An antibody bound to this site on a winged helix-turn-helix transcriptional regulator from Chloroflexota faces two kinds of chemistry at once. Short strands expose aliphatic side chains, while the surrounding loops mix acidic, basic and nonpolar groups with open backbone. Covering the nonpolar surface also takes water away from polar neighbors, which then need other partners.

The target sequence is: MDPAILSSHDIVLNDESHEVIVRGELVHLTPIEYQLLRYLMSSPDRPVSKDTLFQNVWGYDMAGGTNLVEVAMRRLREKIEQDPSQPVYLLTVRGAGYKFNSQGVENQGAANQAA

The starting antibody Fv is: VH: QVQLQESGAELVRPGASVKLSCKASGYDFTRLQMNWVKQRPGQGLEWIGNIYPRFDFANYNQKFKDKATLTVDKSSNTAYIQLSSPTSEDSAVYYCTRRKKYDFYWGQGTTLTVSA VL: DIQLTQSPALMSASPGEKVTMTCSASSSVNNVYWYQQKPRSSPKPWIYLSSKLYSGVPARFSGSGSGTSYSLTISSMEAEDAATYYCQQVNYYPWTFGGGTKLELK

Modelled complex:
Amino acid sequence: MDPAILSSHDIVLNDESHEVIVRGELVHLTPIEYQLLRYLMSSPDRPVSKDTLFQNVWGYDMAGGTNLVEVAMRRLREKIEQDPSQPVYLLTVRGAGYKFNSQGVENQGAANQAA
Amino acid sequence: QVQLQESGAELVRPGASVKLSCKASGYDFTRLQMNWVKQRPGQGLEWIGNIYPRFDFANYNQKFKDKATLTVDKSSNTAYIQLSSPTSEDSAVYYCTRRKKYDFYWGQGTTLTVSA
Amino acid sequence: DIQLTQSPALMSASPGEKVTMTCSASSSVNNVYWYQQKPRSSPKPWIYLSSKLYSGVPARFSGSGSGTSYSLTISSMEAEDAATYYCQQVNYYPWTFGGGTKLELK
Repeated sequence: MDPAILSSHDIVLNDESHEVIVRGELVHLTPIEYQLLRYLMSSPDRPVSKDTLFQNVWGYDMAGGTNLVEVAMRRLREKIEQDPSQPVYLLTVRGAGYKFNSQGVENQGAANQAA
Repeated sequence: QVQLQESGAELVRPGASVKLSCKASGYDFTRLQMNWVKQRPGQGLEWIGNIYPRFDFANYNQKFKDKATLTVDKSSNTAYIQLSSPTSEDSAVYYCTRRKKYDFYWGQGTTLTVSA
Repeated sequence: DIQLTQSPALMSASPGEKVTMTCSASSSVNNVYWYQQKPRSSPKPWIYLSSKLYSGVPARFSGSGSGTSYSLTISSMEAEDAATYYCQQVNYYPWTFGGGTKLELK
């Protein structure tokens, strides 16, 4: 395993070159979009609060920064997701923030089964 | 225009390692992933894995992890699949297929026959 | 692994008949691709993202479905449509194909 590669199905991220391939094609991400994706992929399947994302991606205190996280997440989804309005990788966790889903589509449909 | 030129048909003895090639042209080889697919008569299609030439990084179907090794030569725009210790179960047509987002381009396939 | 089960394995249709074949996934996927394969030929990309036709595919073909249930429909069978059709998912590793539906001209 190359320690510089983060990989989950259609997404492959090289942390040395800061390059990302999605669906077999190199995709341009802004520095913020790259760092947001990298942070989420490094802590898969766990919710990360908007405050935590802002602090770690933008590099300073969260006060007033959650709108920037929401905008960046939307733009990132537009580049990563097949359908940004129905994300499968970059999920919103209501009341907790955002999560990178590494497990597969079964977890997306679980709301109809478990709740 | 995209072309994938796969190596010619191979006849090998069991156990003799074999390496099949797929030479790409008509696109930037380093920007796109290359996939390998196996088809045995009457048994349909199986995904073996893919390789990302830019990162020299491969993903494998666990079923093939000990059988297949995927490599690239970026200077010749060529992808390779090496099959270790071939058996009759490895006799099949092997395809390379290039993915660009939602577009898959398939080579014509290489027939491998493993016989005693 | 996500198993794709195609039904029926074999079917026949006369010219002009409507043909529908299915692809069922063992757990939900985002979409499927469809391929047409004739003897001695590589699989040809036919439908992507469940419902979108590749360039050159006749308009009589359509695809539909979501979640675990997908279908390919030919509105009016033509002789050249006799082939084996495979569905594929490429959303999650390992990528998987269905076992195929062989469509013969009756």

Binder residues carry HC for heavy chain or LC for light chain, and residues without a chain label belong to the target. Numbering is sequential along each chain and follows no antibody scheme. All structures and binding effects described here are computed, and none is measured. Each design applies one or more swaps to the baseline, the best design up to that point, and is compared with it.

## Design 1: HC R99G

HC R99, in CDR-H3, forms a salt bridge with target D10, lies against R23 and hydrogen bonds to the R23 backbone. With glycine in its place, the design ranks far worse, and no reliable binding pose emerges. The likely cause is the loss of a side chain that both pairs with an acid and holds a neighboring loop.

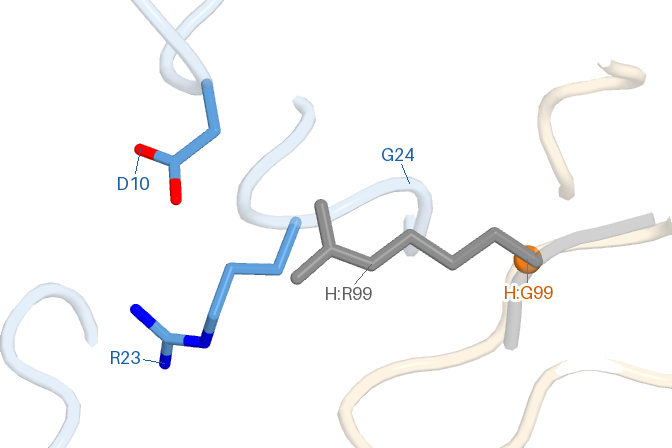
HC R99G is shown with the old side chain in gray, the new residue in orange and target D10, R23 and G24 in blue. Each close-up shows one of several predicted models, with close polar atoms joined by dashes; the discussion ignores those that don't recur across predictions.

## Design 2: HC Y52K + LC Y92K

Two tyrosines become lysines. HC Y52 covers target V12 and I21, while LC Y92 contacts H9 and V105 and hydrogen bonds to the V105 backbone. Predicted affinity is much lower, and the complex cannot be modelled with confidence. Placing charges against nonpolar surface is probably costly, although this pair does not show how much each swap contributes.

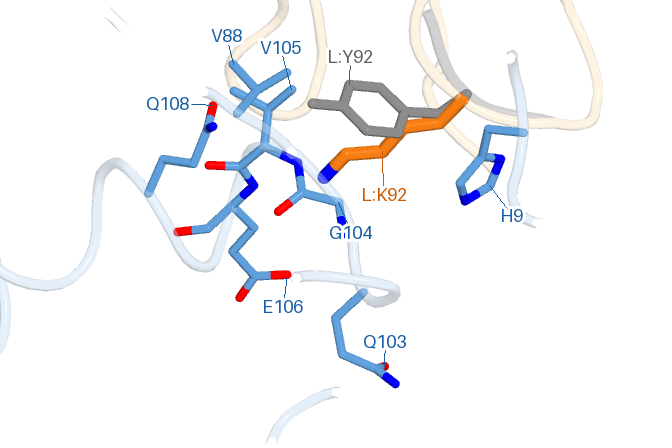
LC Y92K is laid onto the earlier design's pose, near target H9, V88, G104 and V105.

## Design 3: HC R99S + LC V29A

Serine replaces the arginine paired with target D10, and alanine replaces a CDR-L1 valine that only grazes V105. The calculation strongly disfavors the combination and yields no dependable pose. Serine is too short to stand in for arginine and has no charge, which could account for the result as in design 1. The effect of LC V29A cannot be separated.

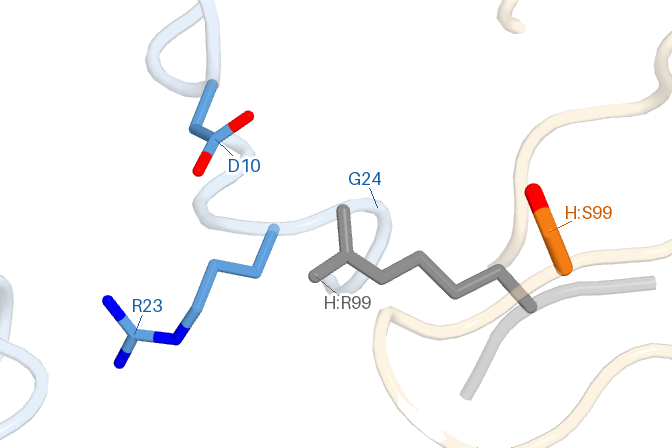
HC R99S appears with target D10, R23 and G24.

## Design 4: LC N30I

LC N30, in CDR-L1, makes only glancing contact with target V88 and V105. The isoleucine design ranks better and becomes the baseline. LC I30 settles against V88, while elsewhere HC R31 loses its backbone hydrogen bond with L26. An aliphatic side chain probably suits the exposed valine better than a polar amide does.

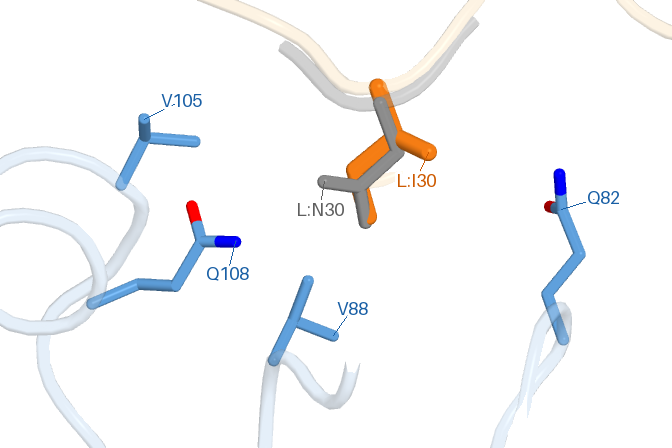
LC N30I is drawn with target Q82, V88, V105 and Q108.

## Design 5: HC R54N

HC R54, in CDR-H2, lies along target E19 and L26 and forms a salt bridge with E19. The modelled interaction gets weaker with asparagine. The new side chain scarcely reaches E19, and HC Y102 loses its contact with R23. Both the length and the positive charge of arginine appear useful here.

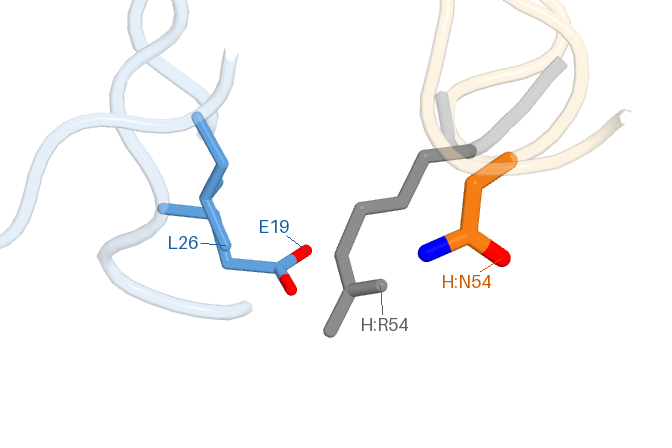
HC R54N is shown beside target E19 and L26.

## Design 6: HC R31K

In the baseline, HC R31 of CDR-H1 rests against target L26. A swap to lysine is predicted to be tolerated, with no clear gain, and is not carried forward. HC K31 only brushes G24, E25 and L26, and LC Y92 picks up a hydrogen bond to the V105 backbone. The arginine's contact with L26 may be worth little, or the new bond may offset its loss.

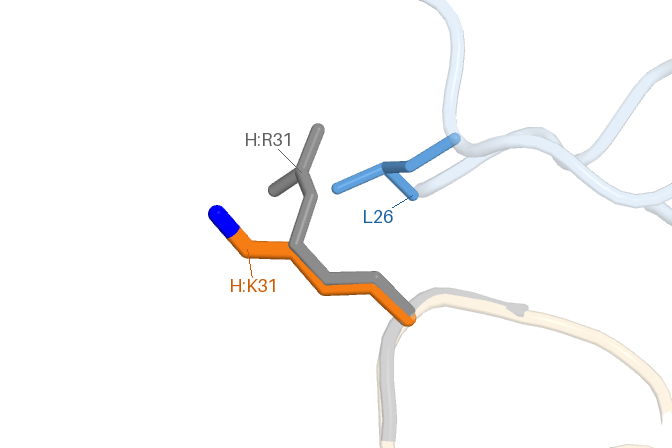
HC R31K is shown with target L26.

## Design 7: LC V29Q

LC V29 sits at the margin of the interface, in faint contact with target V105. Glutamine here ranks worse. It makes only slight contact with V88 and V105, while LC S28 loses its packing against V105 and LC I30 its packing against V88. The valine may therefore serve mainly to shape CDR-L1 and position its neighbors.

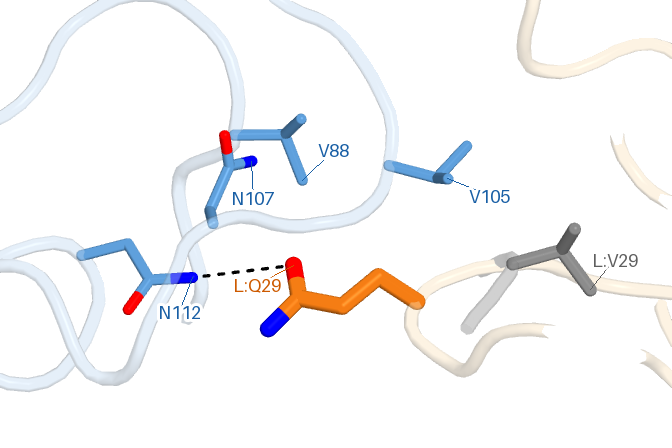
LC V29Q appears with target V88, V105, N107 and N112.

## Design 8: HC Q33Y

HC Q33, in CDR-H1, sits against target G24, and their backbones share a hydrogen bond. Tyrosine is predicted to be severely damaging, and no trustworthy pose is found. A target glycine allows a very close approach, so there may be no room for a rigid aromatic ring.

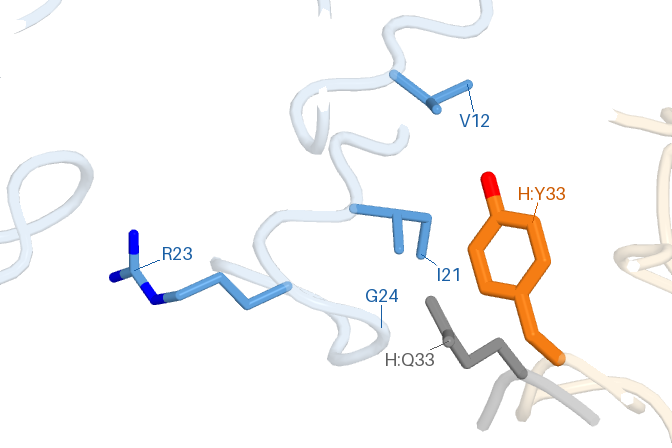
HC Q33Y is drawn with target V12, I21, R23 and G24.

## Design 9: HC Y52S + LC N31P

Serine replaces the CDR-H2 ring that covers target V12 and I21, and proline replaces a CDR-L1 asparagine that hydrogen bonds to Q82. The design ranks far worse, with no well-defined complex. Serine would leave the nonpolar patch uncovered, and proline would remove the amide and constrain the loop. Either swap, or both, could be responsible.

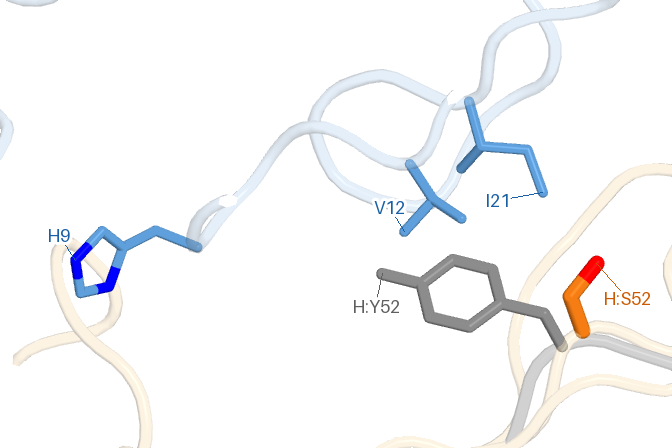
HC Y52S is shown with target H9, V12 and I21.

## Design 10: LC N91L

LC N91, in CDR-L3, lightly touches target H9 and Y89. With leucine, predicted affinity is higher, and the swap joins LC N30I in the baseline. LC L91 fits against V88 and Y89, and its backbone hydrogen bonds to Y89.

Other contacts shift as well. HC Q33 and HC Y52 gain hydrogen bonds to D10, and LC Y92 now meets Y89, while the contacts of HC Y102 with R23 and LC S28 with V105 are lost. Leucine plausibly extends the nonpolar cover around V88 and seats the Fv so that D10 has better polar partners.

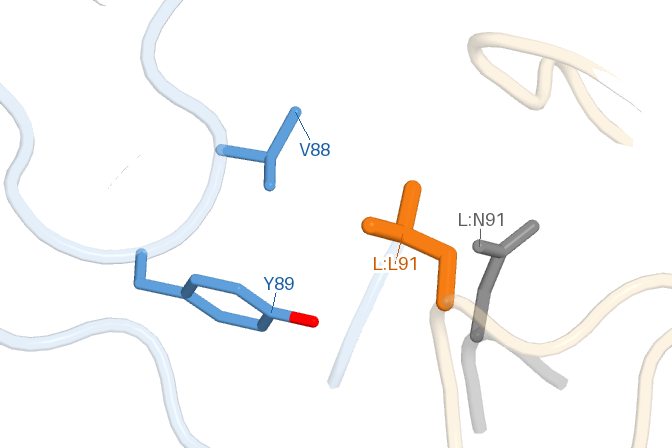
LC N91L is shown beside target V88 and Y89.

## Design 11: HC K100E

This swap reverses the charge of a CDR-H3 lysine that only skims target R23 and E25 in the baseline. The ranking is essentially unchanged, and lysine stays. HC E100 brings a negative charge close to E25, while HC K101 gains contact with that same residue. Water may screen the repulsion, or the added contact may compensate for it.

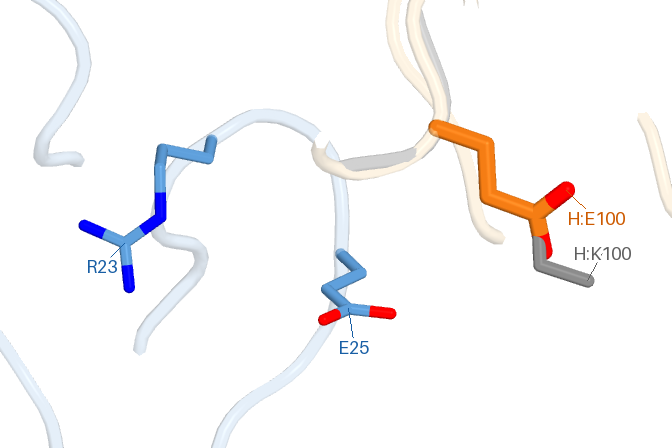
HC K100E appears with target R23 and E25.

## Design 12: HC R99V

HC R99 still forms its salt bridge with target D10 and lies against R23. Valine is strongly disfavored by the calculation, which finds no reliable pose. A branched nonpolar side chain thus fails to replace arginine, as do glycine and serine in earlier designs. None can pair with D10, which is the simplest shared explanation.

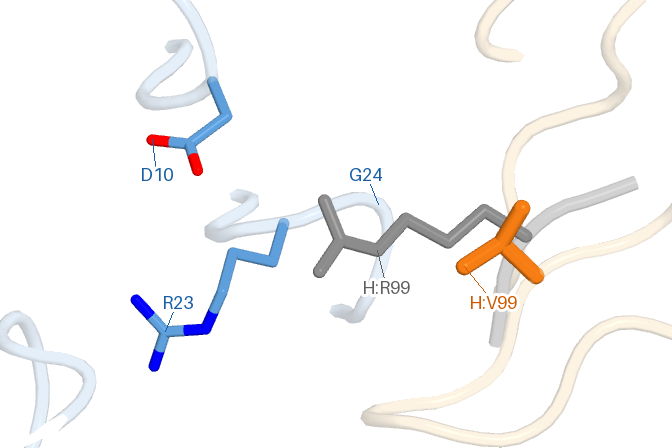
HC R99V is drawn with target D10, R23 and G24.

## Design 13: HC Y52K

HC Y52 now hydrogen bonds to target D10 in addition to covering V12 and I21. Lysine, introduced alone this time, makes the modelled interaction much weaker and leaves the pose uncertain. Even with an acid nearby, a flexible cation seems a poor substitute for a ring over aliphatic side chains. This swap could suffice to explain design 2, so the effect of LC Y92K remains unknown.

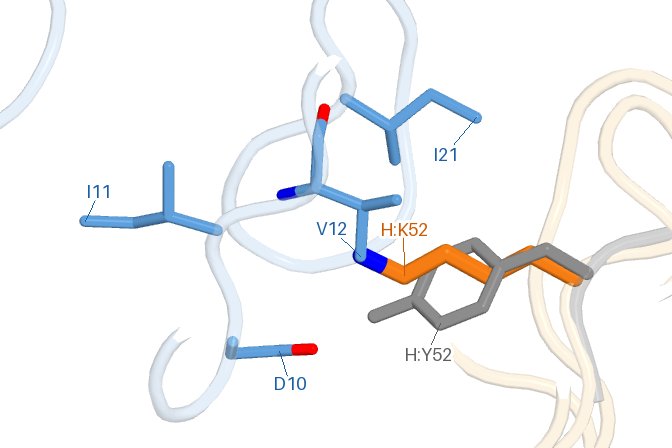
HC Y52K is laid onto the earlier design's pose, with target D10, I11, V12 and I21.

## Design 14: LC I30F

Phenylalanine replaces the CDR-L1 isoleucine that rests on target V88. The design ranks worse. LC F30 still contacts V88, and HC Y102 regains R23, but HC Q33 and HC Y52 lose their hydrogen bonds to D10, and LC Y92 no longer lies against Y89. The larger ring probably shifts the Fv enough to disturb distant contacts.

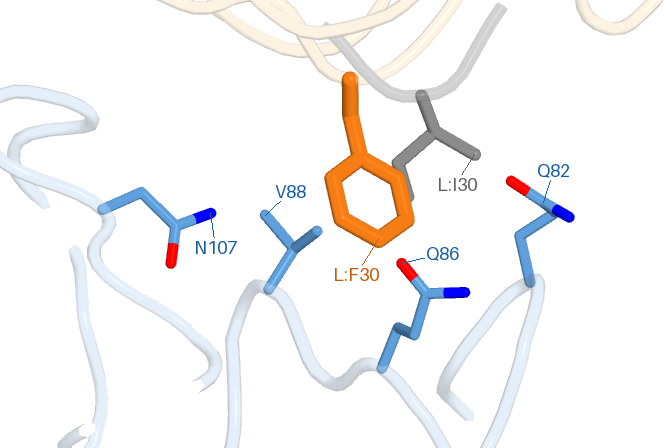
LC I30F is shown with target Q82, Q86, V88 and N107.

## Design 15: LC Y92F + LC Y93S

In CDR-L3, LC Y92 contacts target H9, Y89, G104 and V105 and hydrogen bonds to Q108. LC Y93 lies against H9 and D10 and hydrogen bonds to both. The double swap is predicted to be advantageous, and both changes enter the baseline.

LC F92 keeps H9, Y89 and G104 and adds V88, giving up V105 and the bond to Q108. LC S93 retains only the hydrogen bond from its own backbone to H9. The ring may settle more fully into the patch around V88 when its neighbor is small. However, the contacts do not clearly explain the gain, and neither swap can be credited alone.

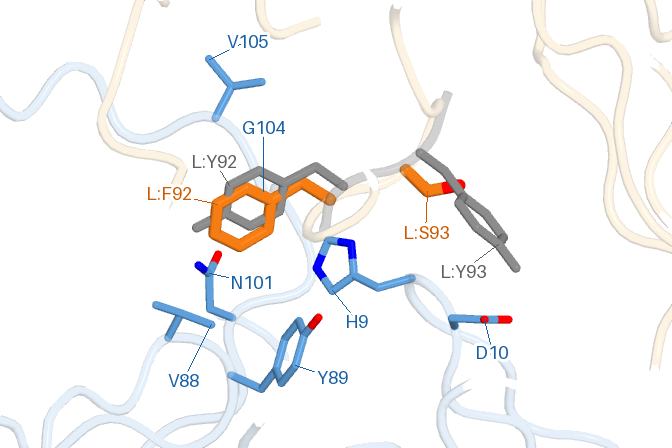
LC Y92F + LC Y93S is drawn with target H9, D10, V88, Y89, G104 and V105.

## Design 16: HC F55S

HC F55, in CDR-H2, spans target I5, V12, N14, E19 and I21 on the strands. Predicted affinity is far lower with serine, and no convincing pose remains. A small hydroxyl side chain presumably cannot bury the broad surface that the ring covers.

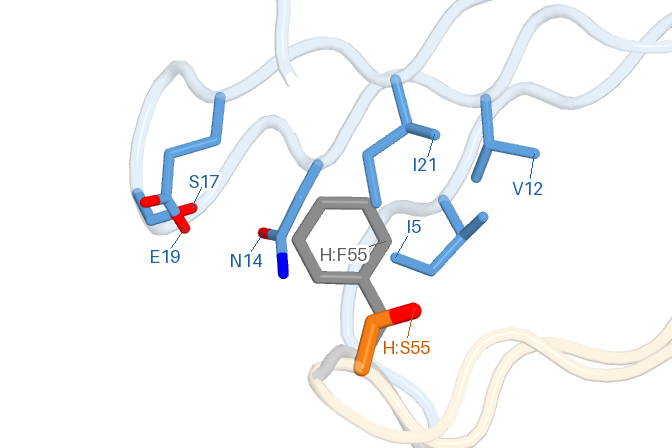
HC F55S is laid onto the earlier design's pose, among target I5, V12, N14, E19 and I21.

## Design 17: LC S50T

LC S50, in CDR-L2, has no persistent contact with the target. Threonine leaves the modelled interaction about as strong as before and is not adopted. It also makes no lasting contact, although neighboring LC L49 now reaches Q82. The added methyl group apparently has little to act on.

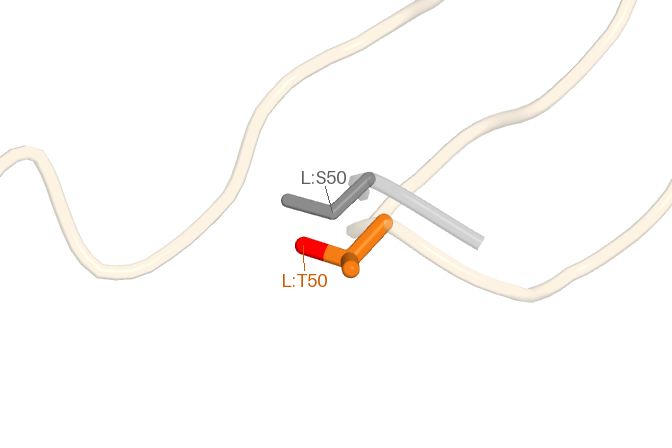
LC S50T is shown with no target residue close enough to draw.

## Design 18: HC A58S

HC A58 lies in CDR-H2 without consistently touching the target. Serine ranks about the same, so the baseline keeps alanine. The new residue likewise stays out of steady contact, which probably explains the neutral result.

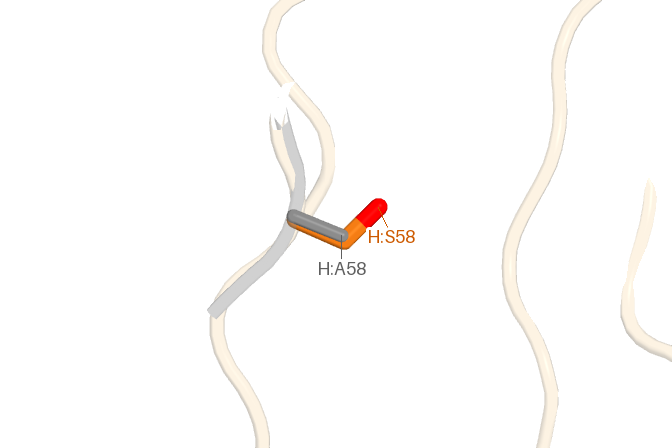
HC A58S is shown with no target residue within drawing range.

## The final design and what the site favors

The best design overall is design 15, which carries LC N30I + LC N91L + LC Y92F + LC Y93S with an unchanged HC. It ranks far better than the start, and its interface is predicted with confidence.

Its sequence is: VH: QVQLQESGAELVRPGASVKLSCKASGYDFTRLQMNWVKQRPGQGLEWIGNIYPRFDFANYNQKFKDKATLTVDKSSNTAYIQLSSPTSEDSAVYYCTRRKKYDFYWGQGTTLTVSA VL: DIQLTQSPALMSASPGEKVTMTCSASSSVINVYWYQQKPRSSPKPWIYLSSKLYSGVPARFSGSGSGTSYSLTISSMEAEDAATYYCQQVLFSPWTFGGGTKLELK

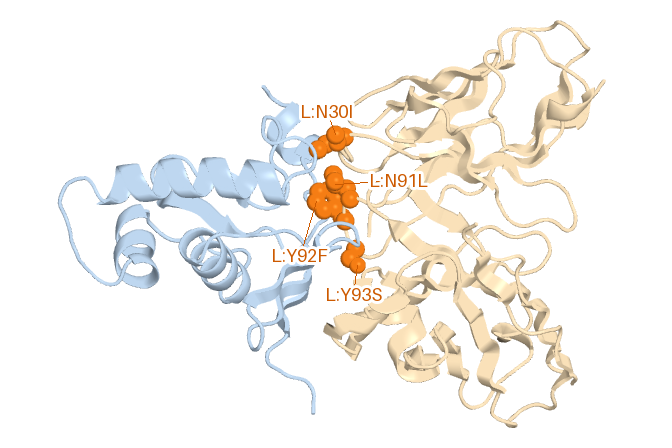
The whole final complex is shown with the target in pale blue, the binder in pale orange and side chains that differ from the start as orange spheres.

On the HC, the predictions favor aromatic cover over the strands and long cations opposite two acids. HC Y52 and HC F55 cover target V12 and I21, alongside the untested HC F57. HC R99 pairs with D10 and HC R54 with E19. Glutamine at HC 33 fits against G24 and joins HC Y52 in hydrogen bonding to D10.

On the LC, they favor nonpolar side chains sized to the patch at target V88 and Y89: isoleucine at LC 30 and leucine at LC 91, with valine kept at LC 29. Phenylalanine at LC 92 and serine at LC 93 are favored as a pair, preserving the backbone hydrogen bond to H9.

The calculations argue against removing either salt bridge, putting lysine or serine in place of the tested CDR-H2 rings, and adding aromatic bulk at HC 33 or LC 30. The swaps tried at HC 31, HC 58, HC 100 and LC 50 make little difference. Predicted affinity benefits most from keeping the HC anchors intact while improving the nonpolar fit of the LC.